Nanobody mutations against a Nocardioides winged helix-turn-helix protein

A tryptophan in a loop marks one side of the binding site, beside a helical surface where alanines and a glycine lie among larger side chains. The target is a winged helix-turn-helix domain-containing protein from Nocardioides, possibly just one domain of it, and the binder is a nanobody. All structures and outcomes here come from computational prediction, not measurement, and real binding may differ.

Target sequence: MDGVDPFDGHVWTLASGGDGILEVNAVRFDPATCRVWVDLEERPRLPPKQARMLGYLMANAGRVVSREELMLRVWRHRTWTSTKTVDVHVQWLRRSLGDTAEPRRFLTTVWGRGYRFELGTAPTTATAP

Starting nanobody: QVQLQESGGGLVQAGGSLRLSCAASGTLDDFLLIGWYRQAPGKERELVAGILLNGRANYADSVKSRFTISRDNAKNTVYLQMNSLKPEDTAVYYCAALDVFTLRFDYWGQGTQVTVSS

Predicted structure:
Amino acid sequence: MDGVDPFDGHVWTLASGGDGILEVNAVRFDPATCRVWVDLEERPRLPPKQARMLGYLMANAGRVVSREELMLRVWRHRTWTSTKTVDVHVQWLRRSLGDTAEPRRFLTTVWGRGYRFELGTAPTTATAP
Amino acid sequence: QVQLQESGGGLVQAGGSLRLSCAASGTLDDFLLIGWYRQAPGKERELVAGILLNGRANYADSVKSRFTISRDNAKNTVYLQMNSLKPEDTAVYYCAALDVFTLRFDYWGQGTQVTVSS
Repeated sequence: MDGVDPFDGHVWTLASGGDGILEVNAVRFDPATCRVWVDLEERPRLPPKQARMLGYLMANAGRVVSREELMLRVWRHRTWTSTKTVDVHVQWLRRSLGDTAEPRRFLTTVWGRGYRFELGTAPTTATAP
Repeated sequence: QVQLQESGGGLVQAGGSLRLSCAASGTLDDFLLIGWYRQAPGKERELVAGILLNGRANYADSVKSRFTISRDNAKNTVYLQMNSLKPEDTAVYYCAALDVFTLRFDYWGQGTQVTVSS
């Protein structure tokens, strides 16, 4: 069955109105305003570096992104520093998303490789009121 | 400075198909999201399809199941396959890209006309 979409059971949507809002797992992120929602509840607006990191990770959801790649894309080709700033910003982003306990809902460390934004699972259609 | 160039528009009968192409002058990896907008006369521009860096696609409800967006990283090109076309799909179609760094739709093509006759 070649019709199995690797994204089946995982939600990614484009918001109506043309703003390019990203939605993966239980996170909705508006790049234009740096506004973010988790489980449909708005959280404090992200600082610019966290917003850029979140956008990049969500656009690559399911793929492991190395610290070096994050340095290049989020810090824009700055290679003179260690990659420790990436770890610090992931820690801050986890706090901003309420993703502070293991196992992580959204931002997984893949030891020896980097970080992954988790695709999650599709909401069940059997949710009772 | 990356440029986007659309092609593949034209006149087609209702029920027909067209394939639009959006060729980028640089790597598609510089964009978080590449999408197709359309604008009919007197209407606001609307996003009808988008594709992320990882290949995930999403669509406006009005074109779901009829349109398919895809990307070919080797050719730095994004495609919009439009099937079962309706007169209401008549519009200028624009390719647009969300910049990885600025988080804005900074790149737009010139547009290509799609006209669907009844």

Numbering runs sequentially along each chain, not by an antibody scheme. In the starting model, the binder's CDR1 and CDR2 loops cover target W12 and the helix bearing Y56, A59 and N60, while CDR3 reaches target P31, R52 and R76. Each design is built on, and compared with, the best so far, called the reference.

Design 1. N to L at position 54, in CDR2. The variant is predicted to bind the target far worse. Binder N54 packs on target A59 and N60, shares a backbone hydrogen bond with A59 and hydrogen-bonds to the backbone of A61. Leucine touches target F7 and N60 but makes neither bond, and binder L32 and R56 lose contacts too. The exposed backbone at this helix end seems to suit a small polar partner. The starting design remains the reference.

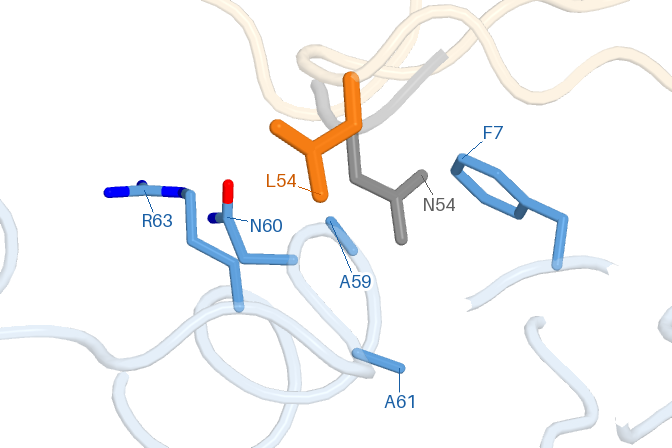
N to L at position 54 near target F7, A59, N60 and A61, with the old side chain gray, the new one orange and target residues blue. The close-ups each come from a single predicted structure, whose polar contacts are dashed; a bond that most other predictions lack is treated as absent in the text.

Design 2. F to I at position 101, in CDR3. Predicted affinity rises above the reference. Both residues pack on target R52 and R76 and form a backbone hydrogen bond to R52, but isoleucine also reaches V74. Its branched shape may fit better than a flat ring between that valine and the arginines' aliphatic stems. I101 is carried forward.

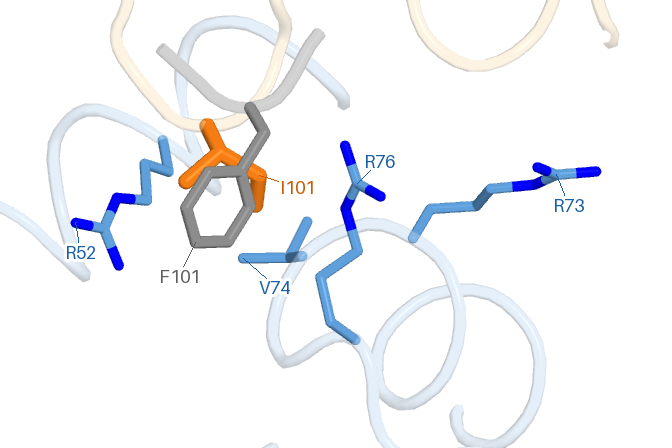
F to I at position 101, with target R52, V74 and R76.

Design 3. A to W at position 57, in CDR2. After this mutation, the binder is expected to bind far more loosely. The alanine only grazes target W12, and with tryptophan the complex has no reliable placement. The contacts do not explain this, though so large a ring might disturb CDR2 itself. Alanine stays.

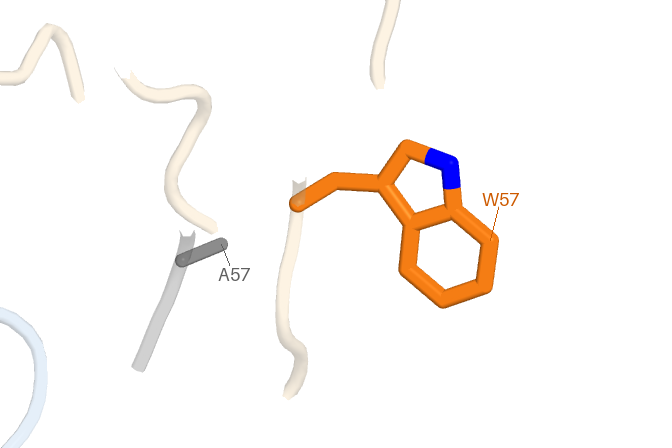
A to W at position 57, with no target residue near enough to be drawn.

Design 4. R to H at position 104, in CDR3. The variant is predicted to bind about as well. Arginine brushes target A32 and histidine packs against it, while binder framework residue L47 loses contact with target D19. The arginine's charge appears to matter little at this edge of the interface. The reference is unchanged.

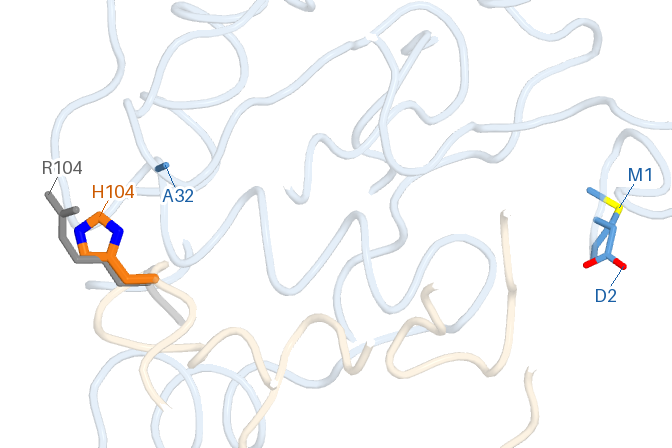
R to H at position 104, with target M1, D2 and A32.

Design 5. L to Q at position 32, in CDR1. Predicted affinity sinks far below the reference. Leucine lies on target G55, Y56 and A59, where the small residues leave a shallow nonpolar patch beside the tyrosine. The glutamine variant finds no dependable binding position, plausibly because its amide would be buried without hydrogen-bond partners. L32 is kept.

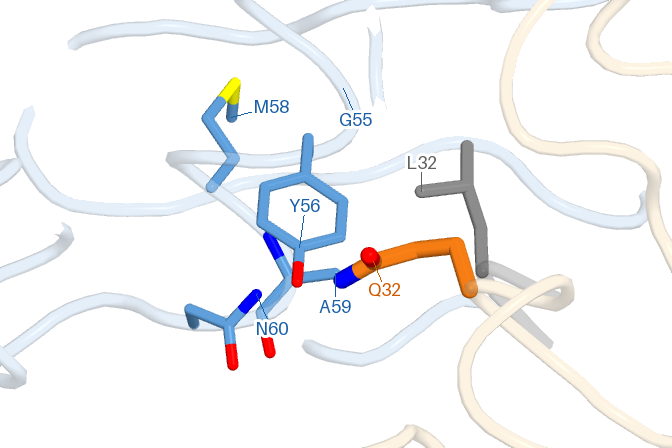
L to Q at position 32, with the variant laid onto the earlier design's pose beside target G55, Y56 and A59.

Design 6. I to L at position 101. After this swap, the binder is expected to bind more loosely. Leucine retains the backbone hydrogen bond to target R52 and the packing on R76, but no longer packs on R52 or V74. The two side chains are isomers, so the position of the branch probably decides the fit. I101 stays.

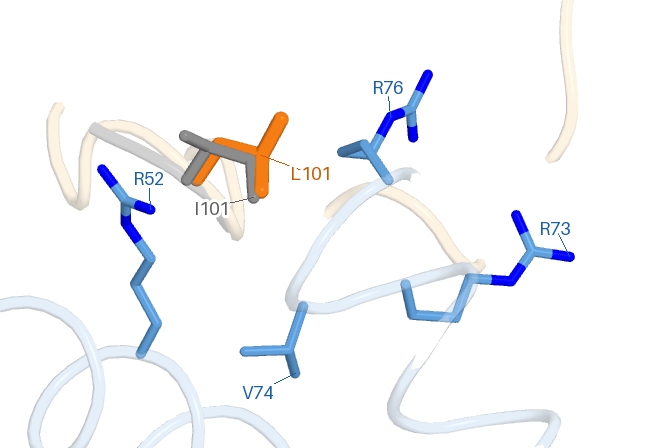
I to L at position 101, with target R52, V74 and R76.

Design 7. R to L at position 56, in CDR2, and F to W at position 105, in CDR3. The double variant is predicted to bind better. Neither old residue holds a consistent target contact in the reference. Now binder L56 packs on target V11, a natural hydrophobic pairing, and W105 rests on target D19. This design alone cannot divide the credit, and both mutations are carried forward.

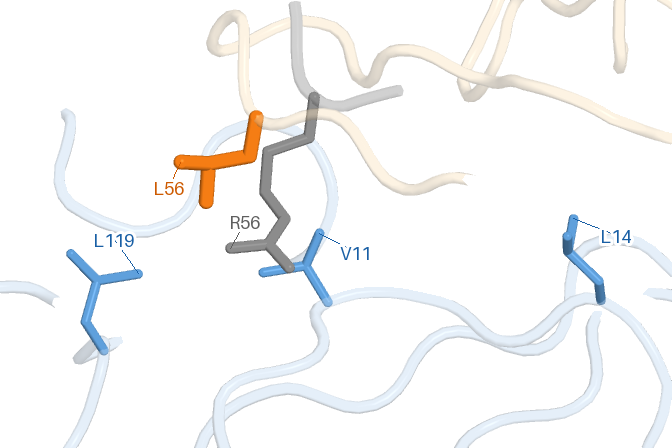
R to L at position 56, with target V11, L14 and L119.

Design 8. L to T at position 103, in CDR3. Predicted affinity drops far below the reference. Leucine packs on target P31 and A51, both nonpolar, and with threonine the model cannot place the binder with confidence. Shorter reach, the added hydroxyl or both could be responsible. L103 is retained.

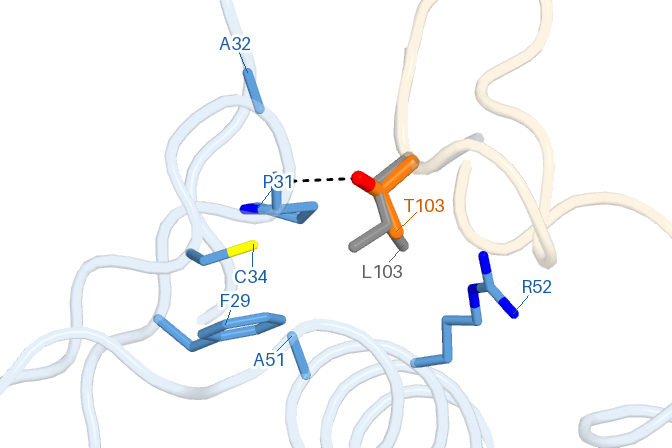
L to T at position 103, with target F29, P31, A51 and R52.

Design 9. L to G at position 53 and N to R at position 54, both in CDR2. With this pair, the binder is expected to bind far more loosely. Binder L53 packs on target Y56, A59 and N60, whereas glycine only skims the last two. Arginine keeps the hydrogen bond to the A61 backbone and packs on N60 and R63, but its positive charge sits close to that of target R63. Both positions lose their backbone hydrogen bonds with A59. Lost packing, lost bonds and repulsion could all contribute. Neither mutation is kept.

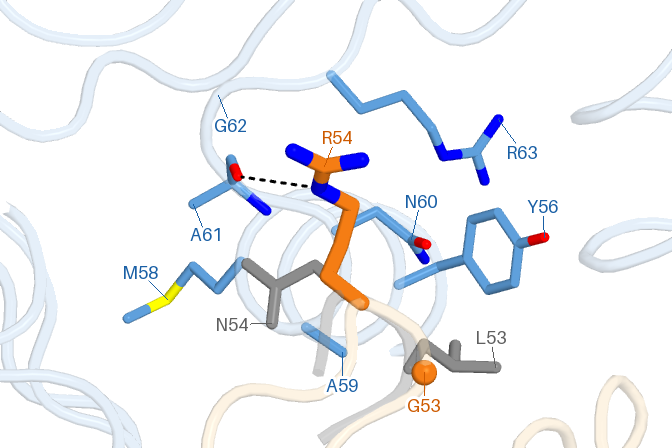
L to G at position 53 and N to R at position 54, with target Y56, A59, N60, A61 and R63.

Design 10. L to G at position 53, alone. The variant is predicted to bind about as well as the reference. Glycine gives up the packing on target Y56, A59 and N60 but preserves the backbone hydrogen bond with A59. The leucine side chain therefore looks dispensable, which points to R54, at least beside glycine, as the problem in design 9. With no gain, L53 stays.

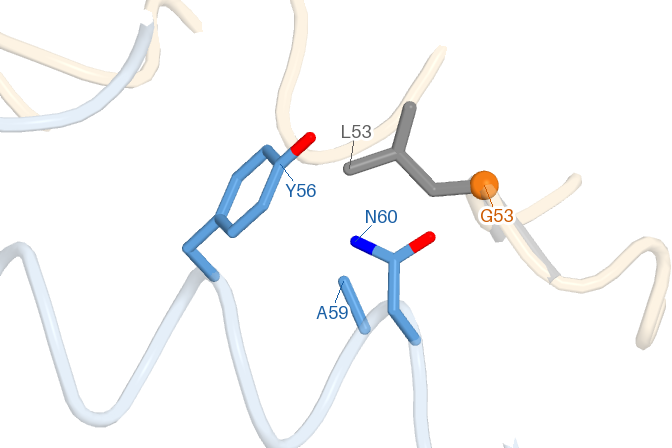
L to G at position 53, with target Y56, A59 and N60.

Design 11. L to R at position 33, in CDR1. Predicted affinity falls far below the reference. Leucine packs on target W12, while the arginine variant yields no trustworthy complex. A long, charged side chain is probably hard to accommodate in this nonpolar contact. The mutation is dropped.

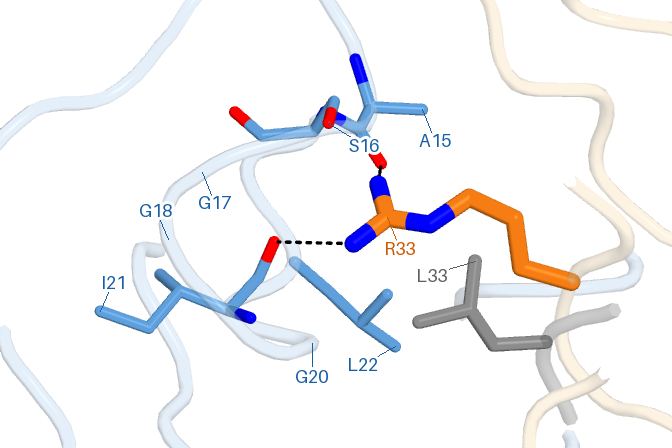
L to R at position 33, with target A15 to G18, G20, I21 and L22.

Design 12. N to D at position 58, in CDR2, and I to V at position 101. After these mutations, the binder is expected to bind more loosely. Binder N58 packs on target W12 and hydrogen-bonds to H10 and the W12 backbone. Aspartate packs on W12 and T13 and bonds to the L14 backbone instead. Valine keeps the contacts with target R52 and R76 but misses V74, as phenylalanine and leucine do. Either mutation could explain the decline, and neither is kept.

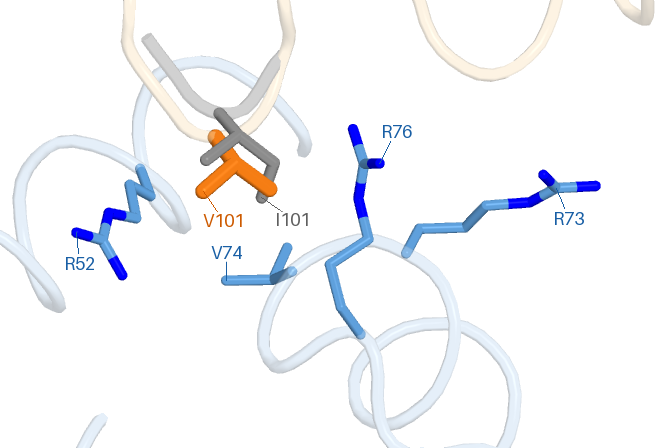
I to V at position 101, with target R52, V74 and R76.

Design 13. L to R at position 56, restoring the starting residue with W105 still present. The variant is predicted to bind worse. Leucine packs on target V11. Arginine packs on V11 and F7 and hydrogen-bonds to the F7 backbone, and binder L33 gains target G20. These added contacts do not explain the loss, although confining a flexible, charged chain against nonpolar residues may be costly. The result suggests that L56 contributes to the gain in design 7, and it stays.

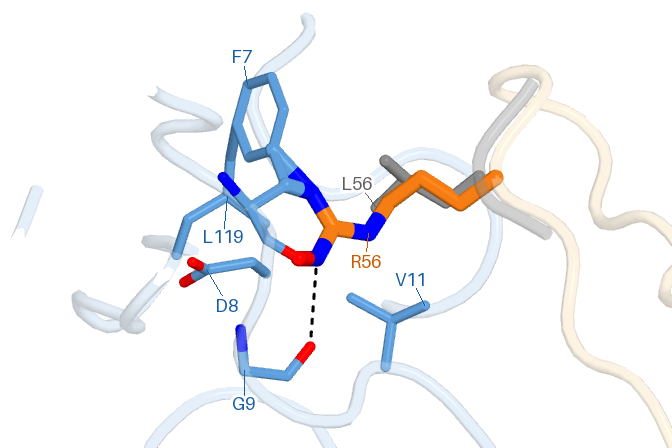
L to R at position 56, with target F7, V11 and L119.

Design 14. L to I at position 33. Predicted affinity climbs above the reference. Leucine packs on target W12, whereas isoleucine packs on G20 and the strand residue L22. Binder L52 also gains L22 and binder D30 forms a salt bridge with target R76, while binder L32 loses A59. The earlier branch may let the nanobody settle a little differently while keeping this contact nonpolar. I33 is carried forward.

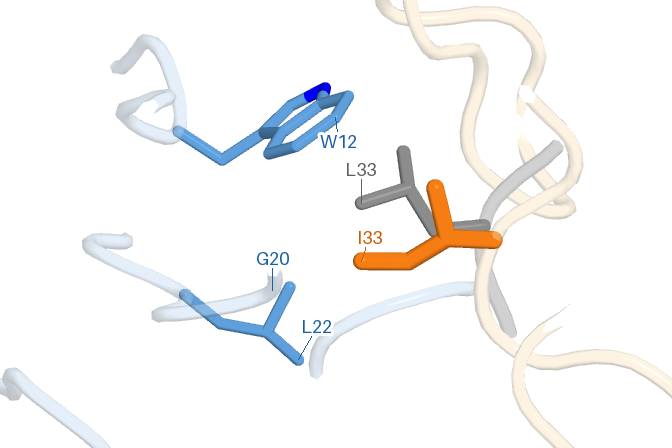
L to I at position 33, with target W12, G20 and L22.

Design 15. L to V at position 103. After this mutation, the binder is expected to bind far more loosely. Leucine packs on target P31, A51 and R52, and valine, like threonine, leaves the binding position unresolved. Since valine is nonpolar, polarity alone cannot explain both results. Leucine's longer reach or later branch is probably needed, so it is kept.

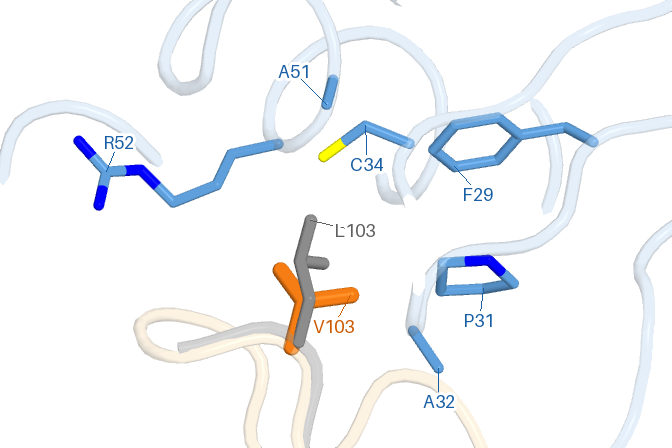
L to V at position 103, with target F29, P31, A51 and R52.

Design 16. L to F at position 53 and A to P at position 57. The double variant is predicted to bind far worse. In the reference, binder L53 packs on target Y56, A59 and N60, and A57 makes glancing contact with V11. The variant has no reliable docking position. The ring might crowd the helix, or proline might distort CDR2, but the two effects cannot be separated. Both are discarded.

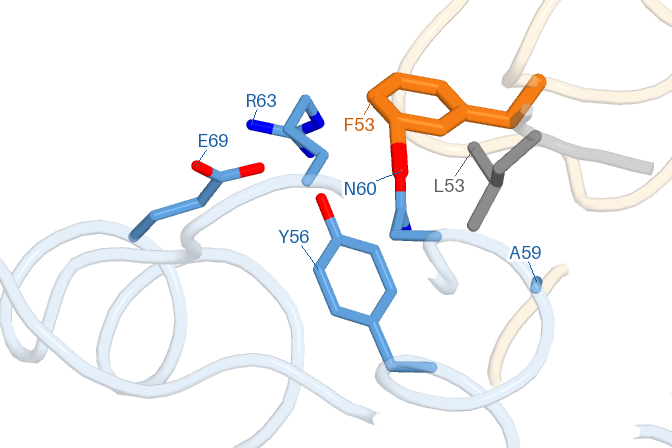
L to F at position 53, with target Y56, A59 and N60.

Design 17. N to P at position 58. Predicted affinity sinks far below the reference. Asparagine packs on target V11 and W12, whereas proline shifts to T13 and L14. Binder L32 trades target Y56 for A59, and the salt bridge from binder D30 to target R76 disappears. Proline's rigid backbone may reposition the nanobody enough to disturb these distant contacts. N58 stays.

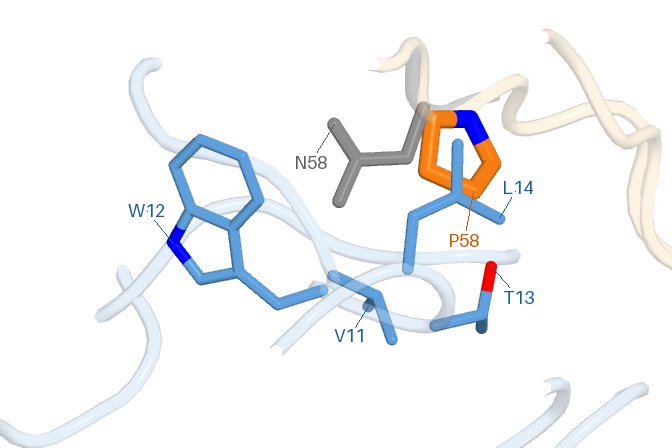
N to P at position 58, with target V11, W12, T13 and L14.

The best overall is design 14, which carries I33, L56, I101 and W105. It is predicted to bind far better than the starting nanobody, and its interface is modelled with confidence.

Final nanobody: QVQLQESGGGLVQAGGSLRLSCAASGTLDDFLIIGWYRQAPGKERELVAGILLNGLANYADSVKSRFTISRDNAKNTVYLQMNSLKPEDTAVYYCAALDVITLRWDYWGQGTQVTVSS

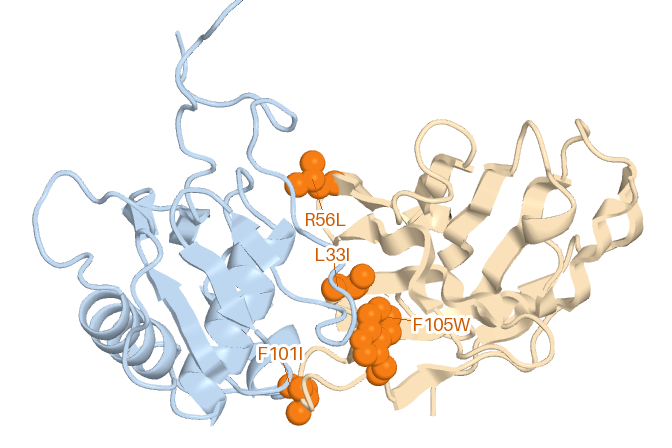
The final complex, with the target pale blue, the binder pale orange and side chains that differ from the start as orange spheres.

For this target, the predictions favor closely fitted aliphatic side chains: binder L32 on target G55 and Y56, I33 on G20 and L22, L56 on V11, I101 among R52, V74 and R76, and L103 on P31, A51 and R52. Shape matters, since isoleucine outperforms leucine at both 33 and 101. The predictions also favor N54 bonding to the target backbone at A59 and A61, and N58 beside V11 and W12. Binder D29, D30 and D99 form modelled salt bridges in the region of target R73 and R76, though none is tested by mutation. Position 53 tolerates glycine and 104 tolerates histidine, while the contribution of W105 remains uncertain.

The predictions argue against glutamine at 32, arginine at 33 or 56, leucine or probably arginine at 54, tryptophan at 57, proline at 58, and the shorter valine or threonine at 103.